Nanobody variants against a bacterial antibiotic biosynthesis monooxygenase

The surface that this nanobody covers on its target, a bacterial antibiotic biosynthesis monooxygenase, is part helix and part strand. Both parts mix hydrophobic side chains with charged and polar ones. All structures and outcomes here are computed: a structure prediction model scores each interface, and nothing is measured in the lab.

Target sequence: MHTAFIRIKVRTDSAESVAAAMRALVAPTLAEQGCHVYSFYRDLDDPSLFLCFEQWASRADLDTHGSTAHVQAFLRAFGPVIERWESNHATTLTNEYDSCNEP

Starting nanobody: EVQLVESGGGLVQPGGSLRLSCAASGFTFYDYFMYWVRQAPGKGLEWVSEIHPFGGYAKYADSVEGRFTISRDNAKNTLYLQMNSLRPEDTAVYYCAKSPYDGPGNVDYLDSRGQGTLVTVSS

Predicted complex (target, then binder):
Amino acid sequence: MHTAFIRIKVRTDSAESVAAAMRALVAPTLAEQGCHVYSFYRDLDDPSLFLCFEQWASRADLDTHGSTAHVQAFLRAFGPVIERWESNHATTLTNEYDSCNEP
Amino acid sequence: EVQLVESGGGLVQPGGSLRLSCAASGFTFYDYFMYWVRQAPGKGLEWVSEIHPFGGYAKYADSVEGRFTISRDNAKNTLYLQMNSLRPEDTAVYYCAKSPYDGPGNVDYLDSRGQGTLVTVSS
Repeated sequence: MHTAFIRIKVRTDSAESVAAAMRALVAPTLAEQGCHVYSFYRDLDDPSLFLCFEQWASRADLDTHGSTAHVQAFLRAFGPVIERWESNHATTLTNEYDSCNEP
Repeated sequence: EVQLVESGGGLVQPGGSLRLSCAASGFTFYDYFMYWVRQAPGKGLEWVSEIHPFGGYAKYADSVEGRFTISRDNAKNTLYLQMNSLRPEDTAVYYCAKSPYDGPGNVDYLDSRGQGTLVTVSS
């Protein structure tokens, strides 16, 4: 399981069009192989700041997502209005017995 | 360990073209914004260009916009810089670097792992 947290700040005058385009990404992304979670959020204080939470079955599935027509079209259309993009890649912190006791 | 190896530099006349390559290993290439920076003789590092992890958009310094094109091939873990209409002021050692975010043209914490590749533009 591969997890990503994304923060995207856009030009204020483009925030509504970006929000609409982000909503349009959700259904095609959820239909991709290995997509478990894909959701966008809008910051409560800054309407031009967006958050994305993603979970993928594998790193390879995330790579394939990046190459899809819907992601590439979004990046081409809105890349010029993106002021900041921050990505954090993570694994789940788990309370289960750790792997050091397994063969 | 992170390795970035630049190549493709050389001597070229003004108005000429070169294509630089950067081979990446030791990290997950497509998680990172990739950058080209350069250092002219006797000068500090100058930000040249950056490209999104998925290749969807790129940004350029004003001095190179319209002449240089950054690209990446995530299947080959390779970053490129196509340089056209080269000028004597483009003479520099060119380095590739990485960052997990789209930073504003600041070179202070960019990661450069190779020796760079020398581009000389001279008549």

Residues are numbered sequentially along each chain, not by an antibody scheme. The helical part of the site lies between target R59 and P80, and the strand part runs from E83 to H89, with I82 in a loop between them. The starting design is the current lead until a variant outranks it.

Binder F54, in CDR2, rests against target G66, V71 and L75 and makes a backbone hydrogen bond to Q72. Binder D102, in CDR3, pairs backbone to backbone with target W85. What do F54I and D102M do together?

Result: The variant is predicted to bind far worse, and the model cannot place it reliably. Branched isoleucine may fit the helical surface less well than a flat ring, but the two mutations cannot be judged separately.

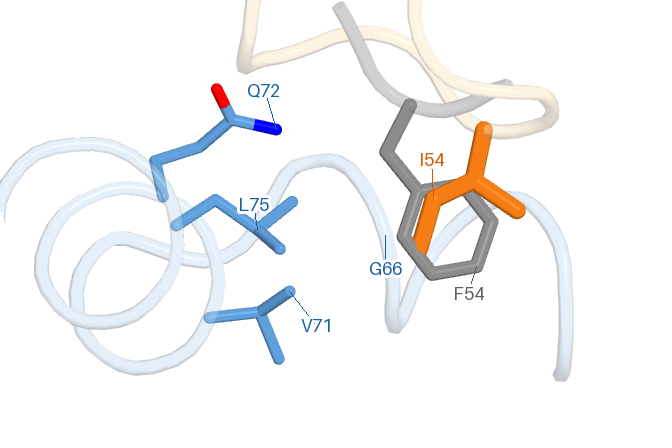
F54I near target G66, V71, Q72 and L75, with the old side chain gray, the new one orange and target residues blue. The close-ups each come from a single predicted structure, whose polar contacts are dashed; the text follows the consensus of the predictions, so the two can differ.

Binder P100, in CDR3, only grazes target W85 and S87. How does P100K fare?

Result: It is predicted to improve binding and becomes the current lead. Lysine merely brushes target W85, E86 and S87, so contacts do not explain the gain. Removing proline may let the backbone settle better beside the strand.

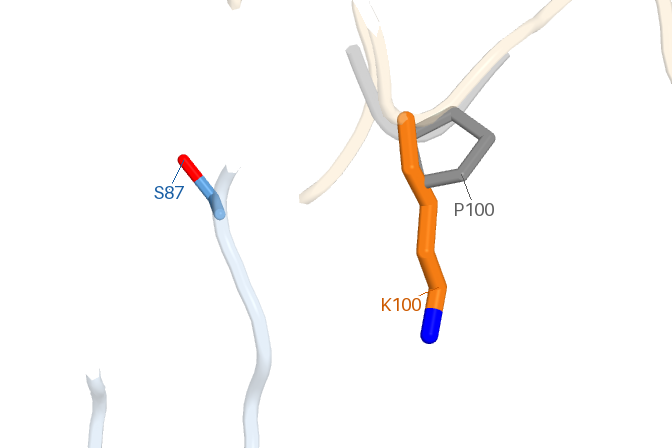
P100K beside target S87.

Binder Y30, in CDR1, lies against target R59 and D63, and binder Y101 against target R84 and E86. What follows from Y30S with Y101R?

Result: The pair is superior by the score, and both mutations are kept. S30 hydrogen bonds to target D63, while R101 lies along target E86 and forms a salt bridge with it. Each gives an acidic residue a polar partner, so either could account for the gain.

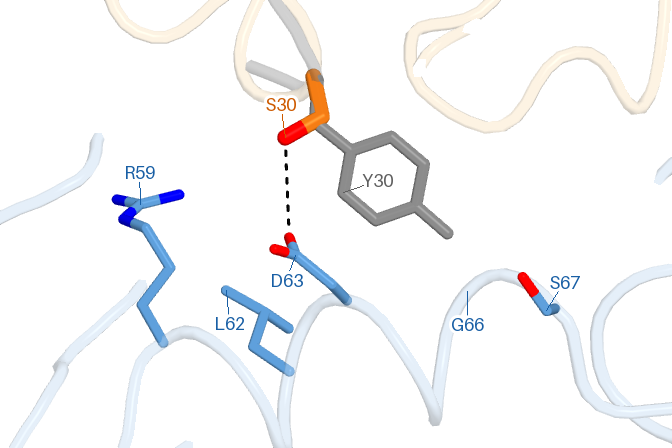
Y30S with target R59, L62, D63, G66 and S67.

In the current lead, binder S30 bonds to target D63, and the backbone of binder K100 now pairs with that of target S87. What is the effect of S30G with K100R?

Result: Predicted binding is much worse. G30 hardly reaches target R59, and R100 has no lasting contact. Binder T28, Y57 and R101 also lose packing, although G103 gains a backbone bond to target W85. Losing the bonds to D63 and S87 may shift the loops, with each mutation's share unknown.

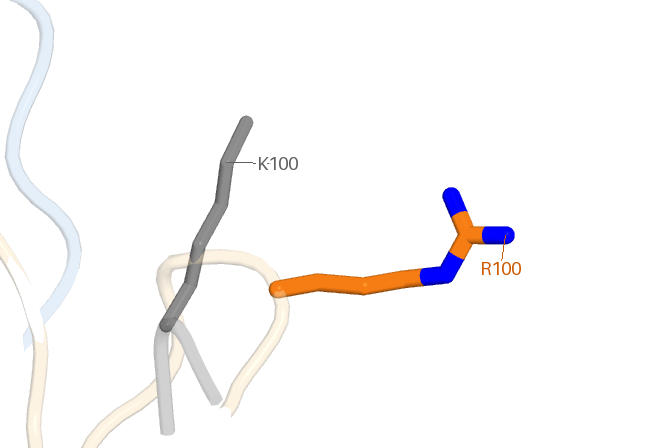
K100R, with the old binder laid onto the new pose and no target residue close enough to draw.

Binder T28 leans on target R59, while binder G103 has no consistent partner. How do T28S and G103E compare with the current lead?

Result: This variant is predicted to bind better, and both mutations carry forward. S28 hydrogen bonds to target R59, and E103 lightly touches target E83 and R84. The new bond or an acid near R84 could be responsible.

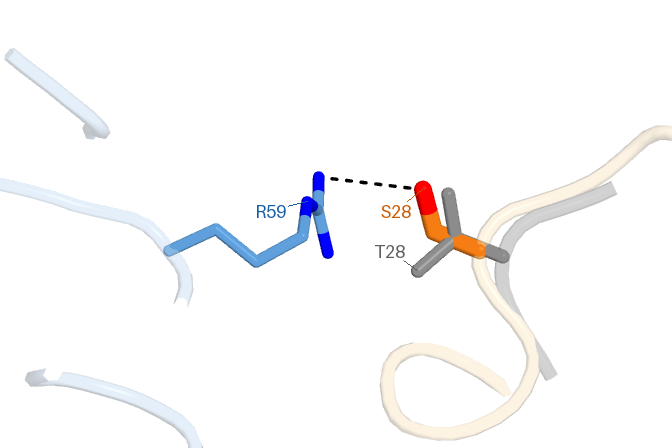
T28S beside target R59.

Binder K100 holds target S87 through a bond between their backbones. What happens with K100G?

Result: The mutation is predicted to impair binding severely. G100 keeps no stable contact, and binder R101 loses its salt bridge to target E86, though binder S30 gains a bond to target R59. Glycine probably leaves the loop too flexible. Since the bond to S87 is also absent in the arginine variant, even this backbone contact seems to depend on the side chain.

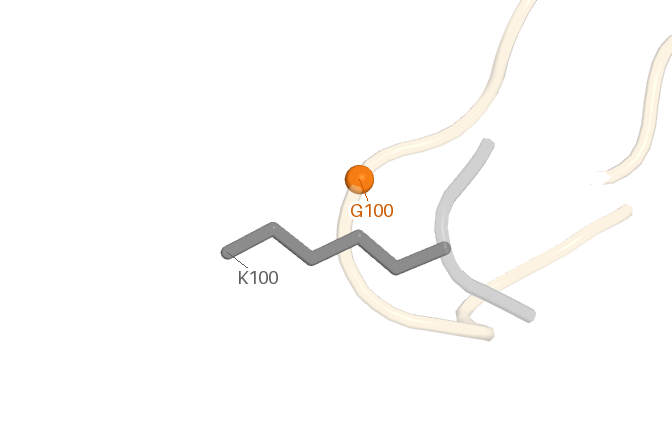
K100G, with the old binder laid onto the new pose and no target residue near enough to show.

Binder D31 forms a salt bridge with target R59 and touches H89, while binder R101 forms one with target E86. What comes of D31T with R101Y?

Result: The score is about level, and the current lead stays. T31 sits against target R59 and H89. Y101 lies on target R84 and E86 and hydrogen bonds to the latter, and binder E103 gains a salt bridge to R84. These contacts plausibly offset the lost charge pairs.

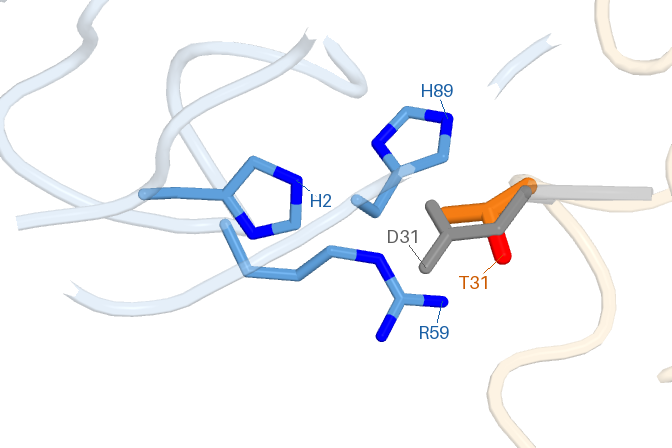
D31T with target H2, R59 and H89.

Binder H52, in CDR2, nestles against target L75 and W85. How does H52F change things?

Result: The variant is far inferior by the score. Phenylalanine keeps both contacts and reaches target I82, but binder Y57 trades I82 for P80, binder F54 leaves L75, and binder S28 loses its bond to R59. The larger ring appears to displace its neighbours, even though its chemistry suits a hydrophobic patch.

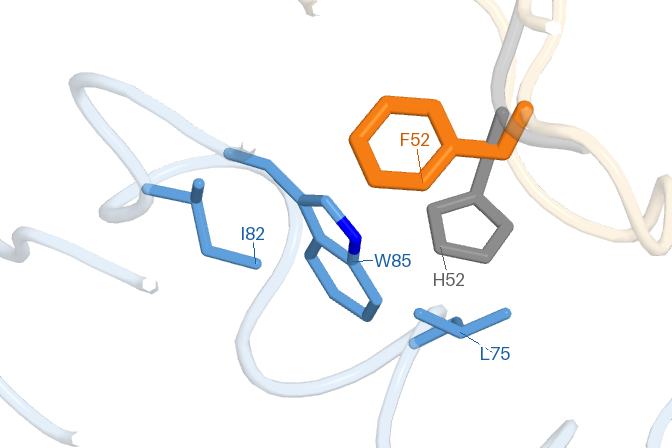
H52F with target L75, I82 and W85.

Binder F33, in CDR1, also presses on target W85. What does F33Y do?

Result: It is predicted to bind much worse. Y33 still meets W85, but binder Y57 moves from target I82 to P80, and the hydrogen bond to target R59 passes from binder S28 to S30. Making room for the hydroxyl may nudge the whole binder, though the local contact shows no clear cause.

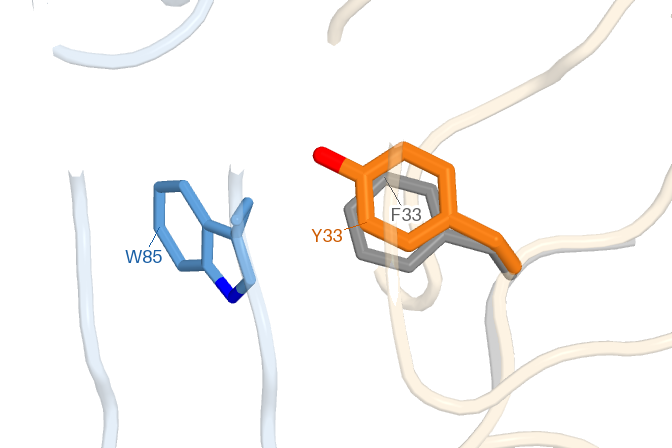
F33Y beside target W85.

In the current lead, binder F54 covers target H65, G66, V71 and L75, with its backbone bond to Q72. Where does F54W rank?

Result: Predicted binding is essentially unchanged, so phenylalanine stays. Tryptophan keeps the bond and most of the packing, meeting target L62 in place of L75. This helical surface seems to accept either broad aromatic ring.

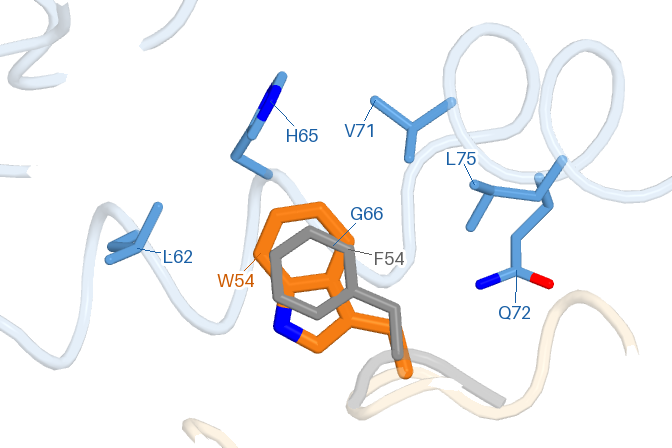
F54W with target L62, H65, G66, V71, Q72 and L75.

Binder G56 skims target Q72, L75 and R76, and binder Y57 lies across target L75, G79 and I82. What do G56E and Y57F do to this part of CDR2?

Result: Together they are predicted to impair binding greatly. E56 contacts target Q72, L75 and R76, with a salt bridge to R76, while F57 sits on G79 and P80, away from L75 and I82. The lost hydrophobic packing may outweigh the new charge pair, and either mutation could cause the shift.

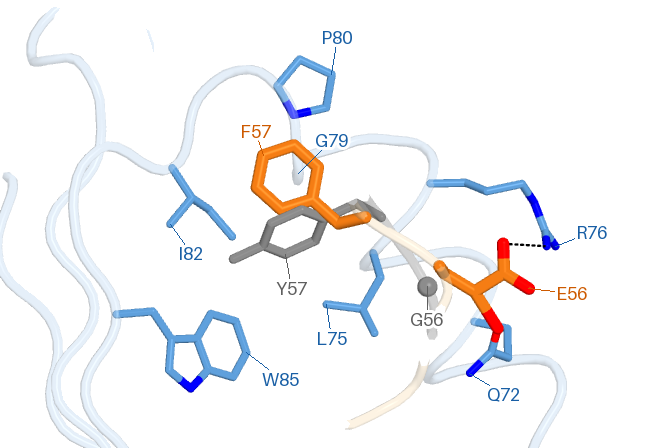
G56E and Y57F with target Q72, L75, R76, G79, P80 and I82.

With binder Y57 still on target L75, G79 and I82, what is the effect of Y57L alone?

Result: The variant is greatly inferior by the score and has no dependable placement on the target. Leucine is hydrophobic but probably lacks the reach and flat face needed to span these residues.

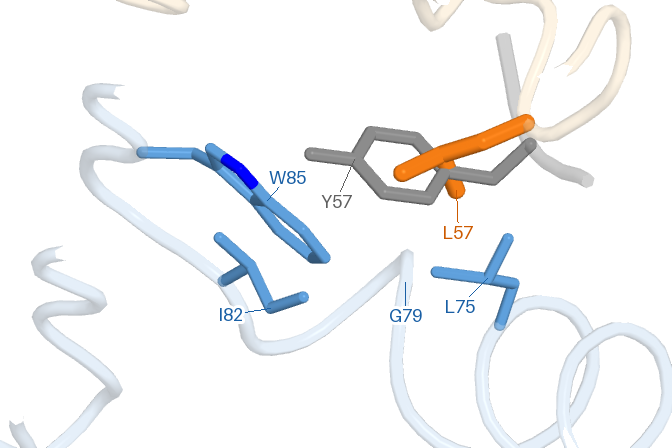
Y57L with target L75, G79, I82 and W85.

The ring of binder F54 spreads over target H65, G66, V71 and L75. How does F54M compare?

Result: It is predicted to bind far worse. Methionine retains target G66, L75 and the backbone bond to Q72 but gives up H65 and V71, and binder S28 loses its bond to target R59. A slender, flexible chain apparently covers this surface less well than a ring.

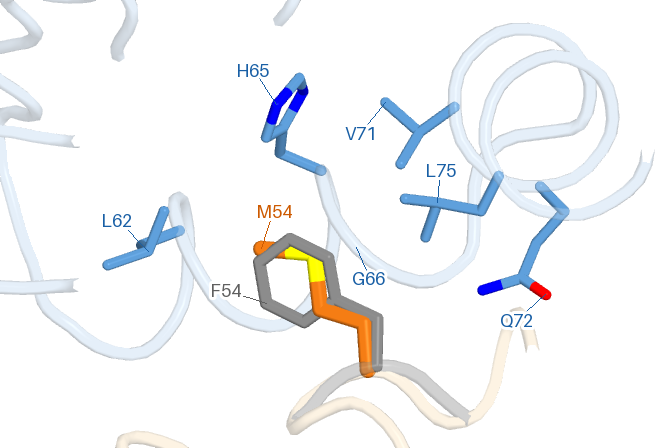
F54M with target L62, H65, G66, V71, Q72 and L75.

Binder G56 makes only glancing contact with target Q72, L75 and R76. What happens with G56D alone?

Result: Predicted binding falls sharply, and the model finds no convincing arrangement of the complex. Both variants with an acid here fare badly despite the nearby R76. The position may need glycine's small size or backbone freedom, although no neutral replacement is tested.

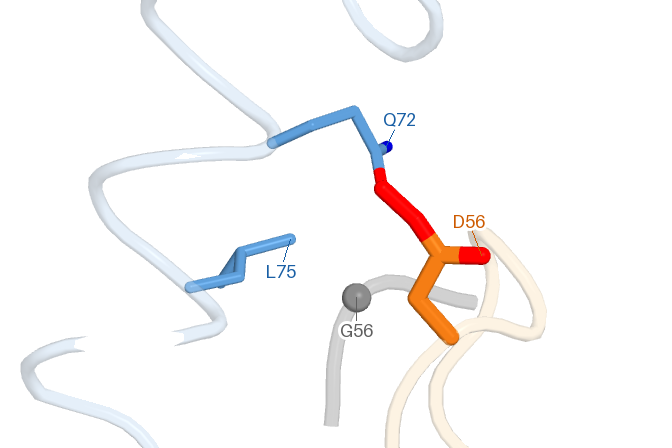
G56D near target Q72 and L75.

Binder D31 pairs with target R59 and touches H89, and binder Y57 rests on target L75, G79 and I82. What follows from D31R with Y57R?

Result: The variant is far inferior by the score, with a pose too uncertain to give contacts. R31 would face the like charge of target R59, and R57 would bring a charge onto a hydrophobic patch. Either might be enough.

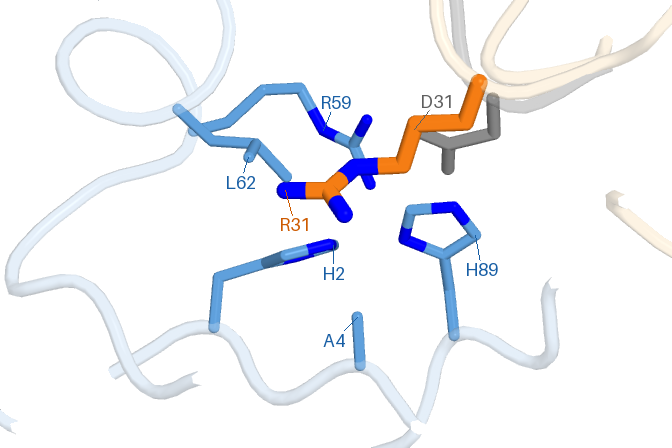
D31R, with the variant laid onto the earlier design's pose, near target H2, A4, R59, L62 and H89.

Binder D102 touches target W85 and pairs with its backbone. How does D102S fare?

Result: It is predicted to improve binding and becomes the current lead. Serine keeps the backbone bond, and binder K59 gains a hydrogen bond to the backbone of target G79. A small neutral residue may sit more easily along a strand that carries the acidic E83 and E86.

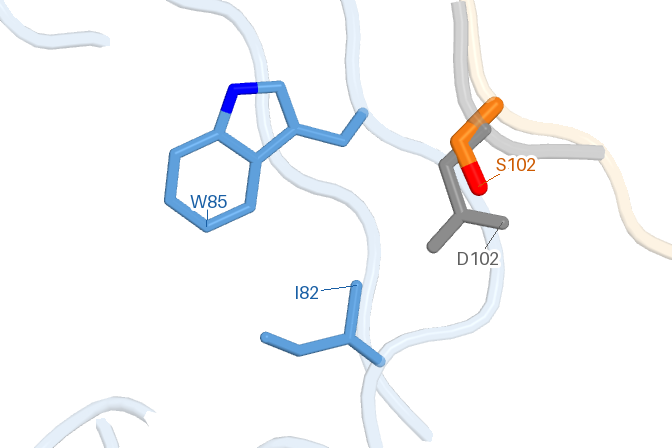
D102S with target I82 and W85.

Binder F54 now contacts target G66, V71 and L75 and keeps its backbone bond to Q72. What does F54Q do?

Result: The variant is predicted to bind worse. Glutamine holds target G66 and the bond to Q72 but loses V71 and L75, and binder D31 comes close to the like charge of target D63. A polar amide is probably a poor partner for those hydrophobic side chains.

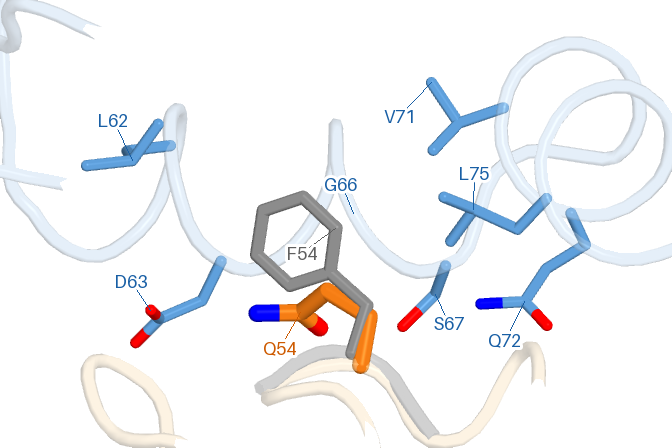
F54Q with target D63, G66, V71, Q72 and L75.

The best design overall is the D102S variant, which also carries T28S, Y30S, P100K, Y101R and G103E. It is predicted to bind far better than the start, and its interface is modelled with confidence.

Final nanobody: EVQLVESGGGLVQPGGSLRLSCAASGFSFSDYFMYWVRQAPGKGLEWVSEIHPFGGYAKYADSVEGRFTISRDNAKNTLYLQMNSLRPEDTAVYYCAKSKRSEPGNVDYLDSRGQGTLVTVSS

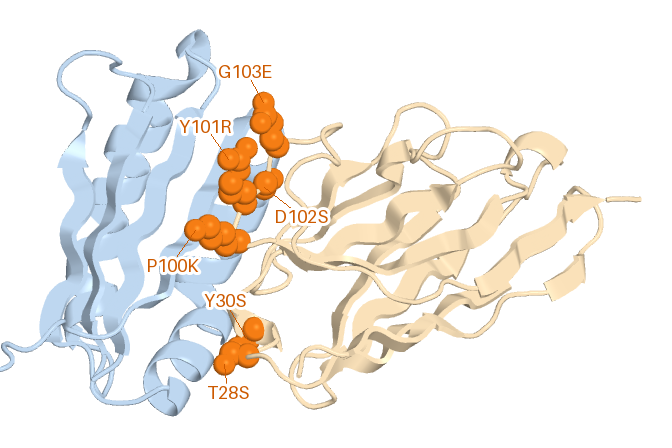
The final complex, with the target pale blue, the binder pale orange and the side chains that differ from the start as orange spheres.

Against this target, the predictions favor a closely fitted aromatic core: binder F33 on target W85, binder H52 on L75 and W85, phenylalanine or tryptophan at binder position 54 over G66 and V71, and binder Y57 across L75, G79 and I82. Binder K59 adds hydrogen bonds to the neighbouring target backbone. The predictions disfavor nonaromatic residues at 54 and 57, an acid in place of G56, and even the modest enlargements F33Y and H52F.

Along the target strand, they favor a CDR3 that pairs backbone to backbone, binder K100 with S87 and binder S102 with W85. Lysine, which also bonds to target N88 in the final model, outranks proline and glycine at 100, and serine outranks aspartate at 102. Binder R101 and E103 lie against the oppositely charged target E86 and R84, though neither is tested alone.

Near target R59 and D63, the favored designs have small polar residues at binder positions 28, 30 and 31, while variants containing G30 or R31 rank poorly. Across the site, the predictions favor preserving the aromatic packing and backbone pairing over gaining any single salt bridge.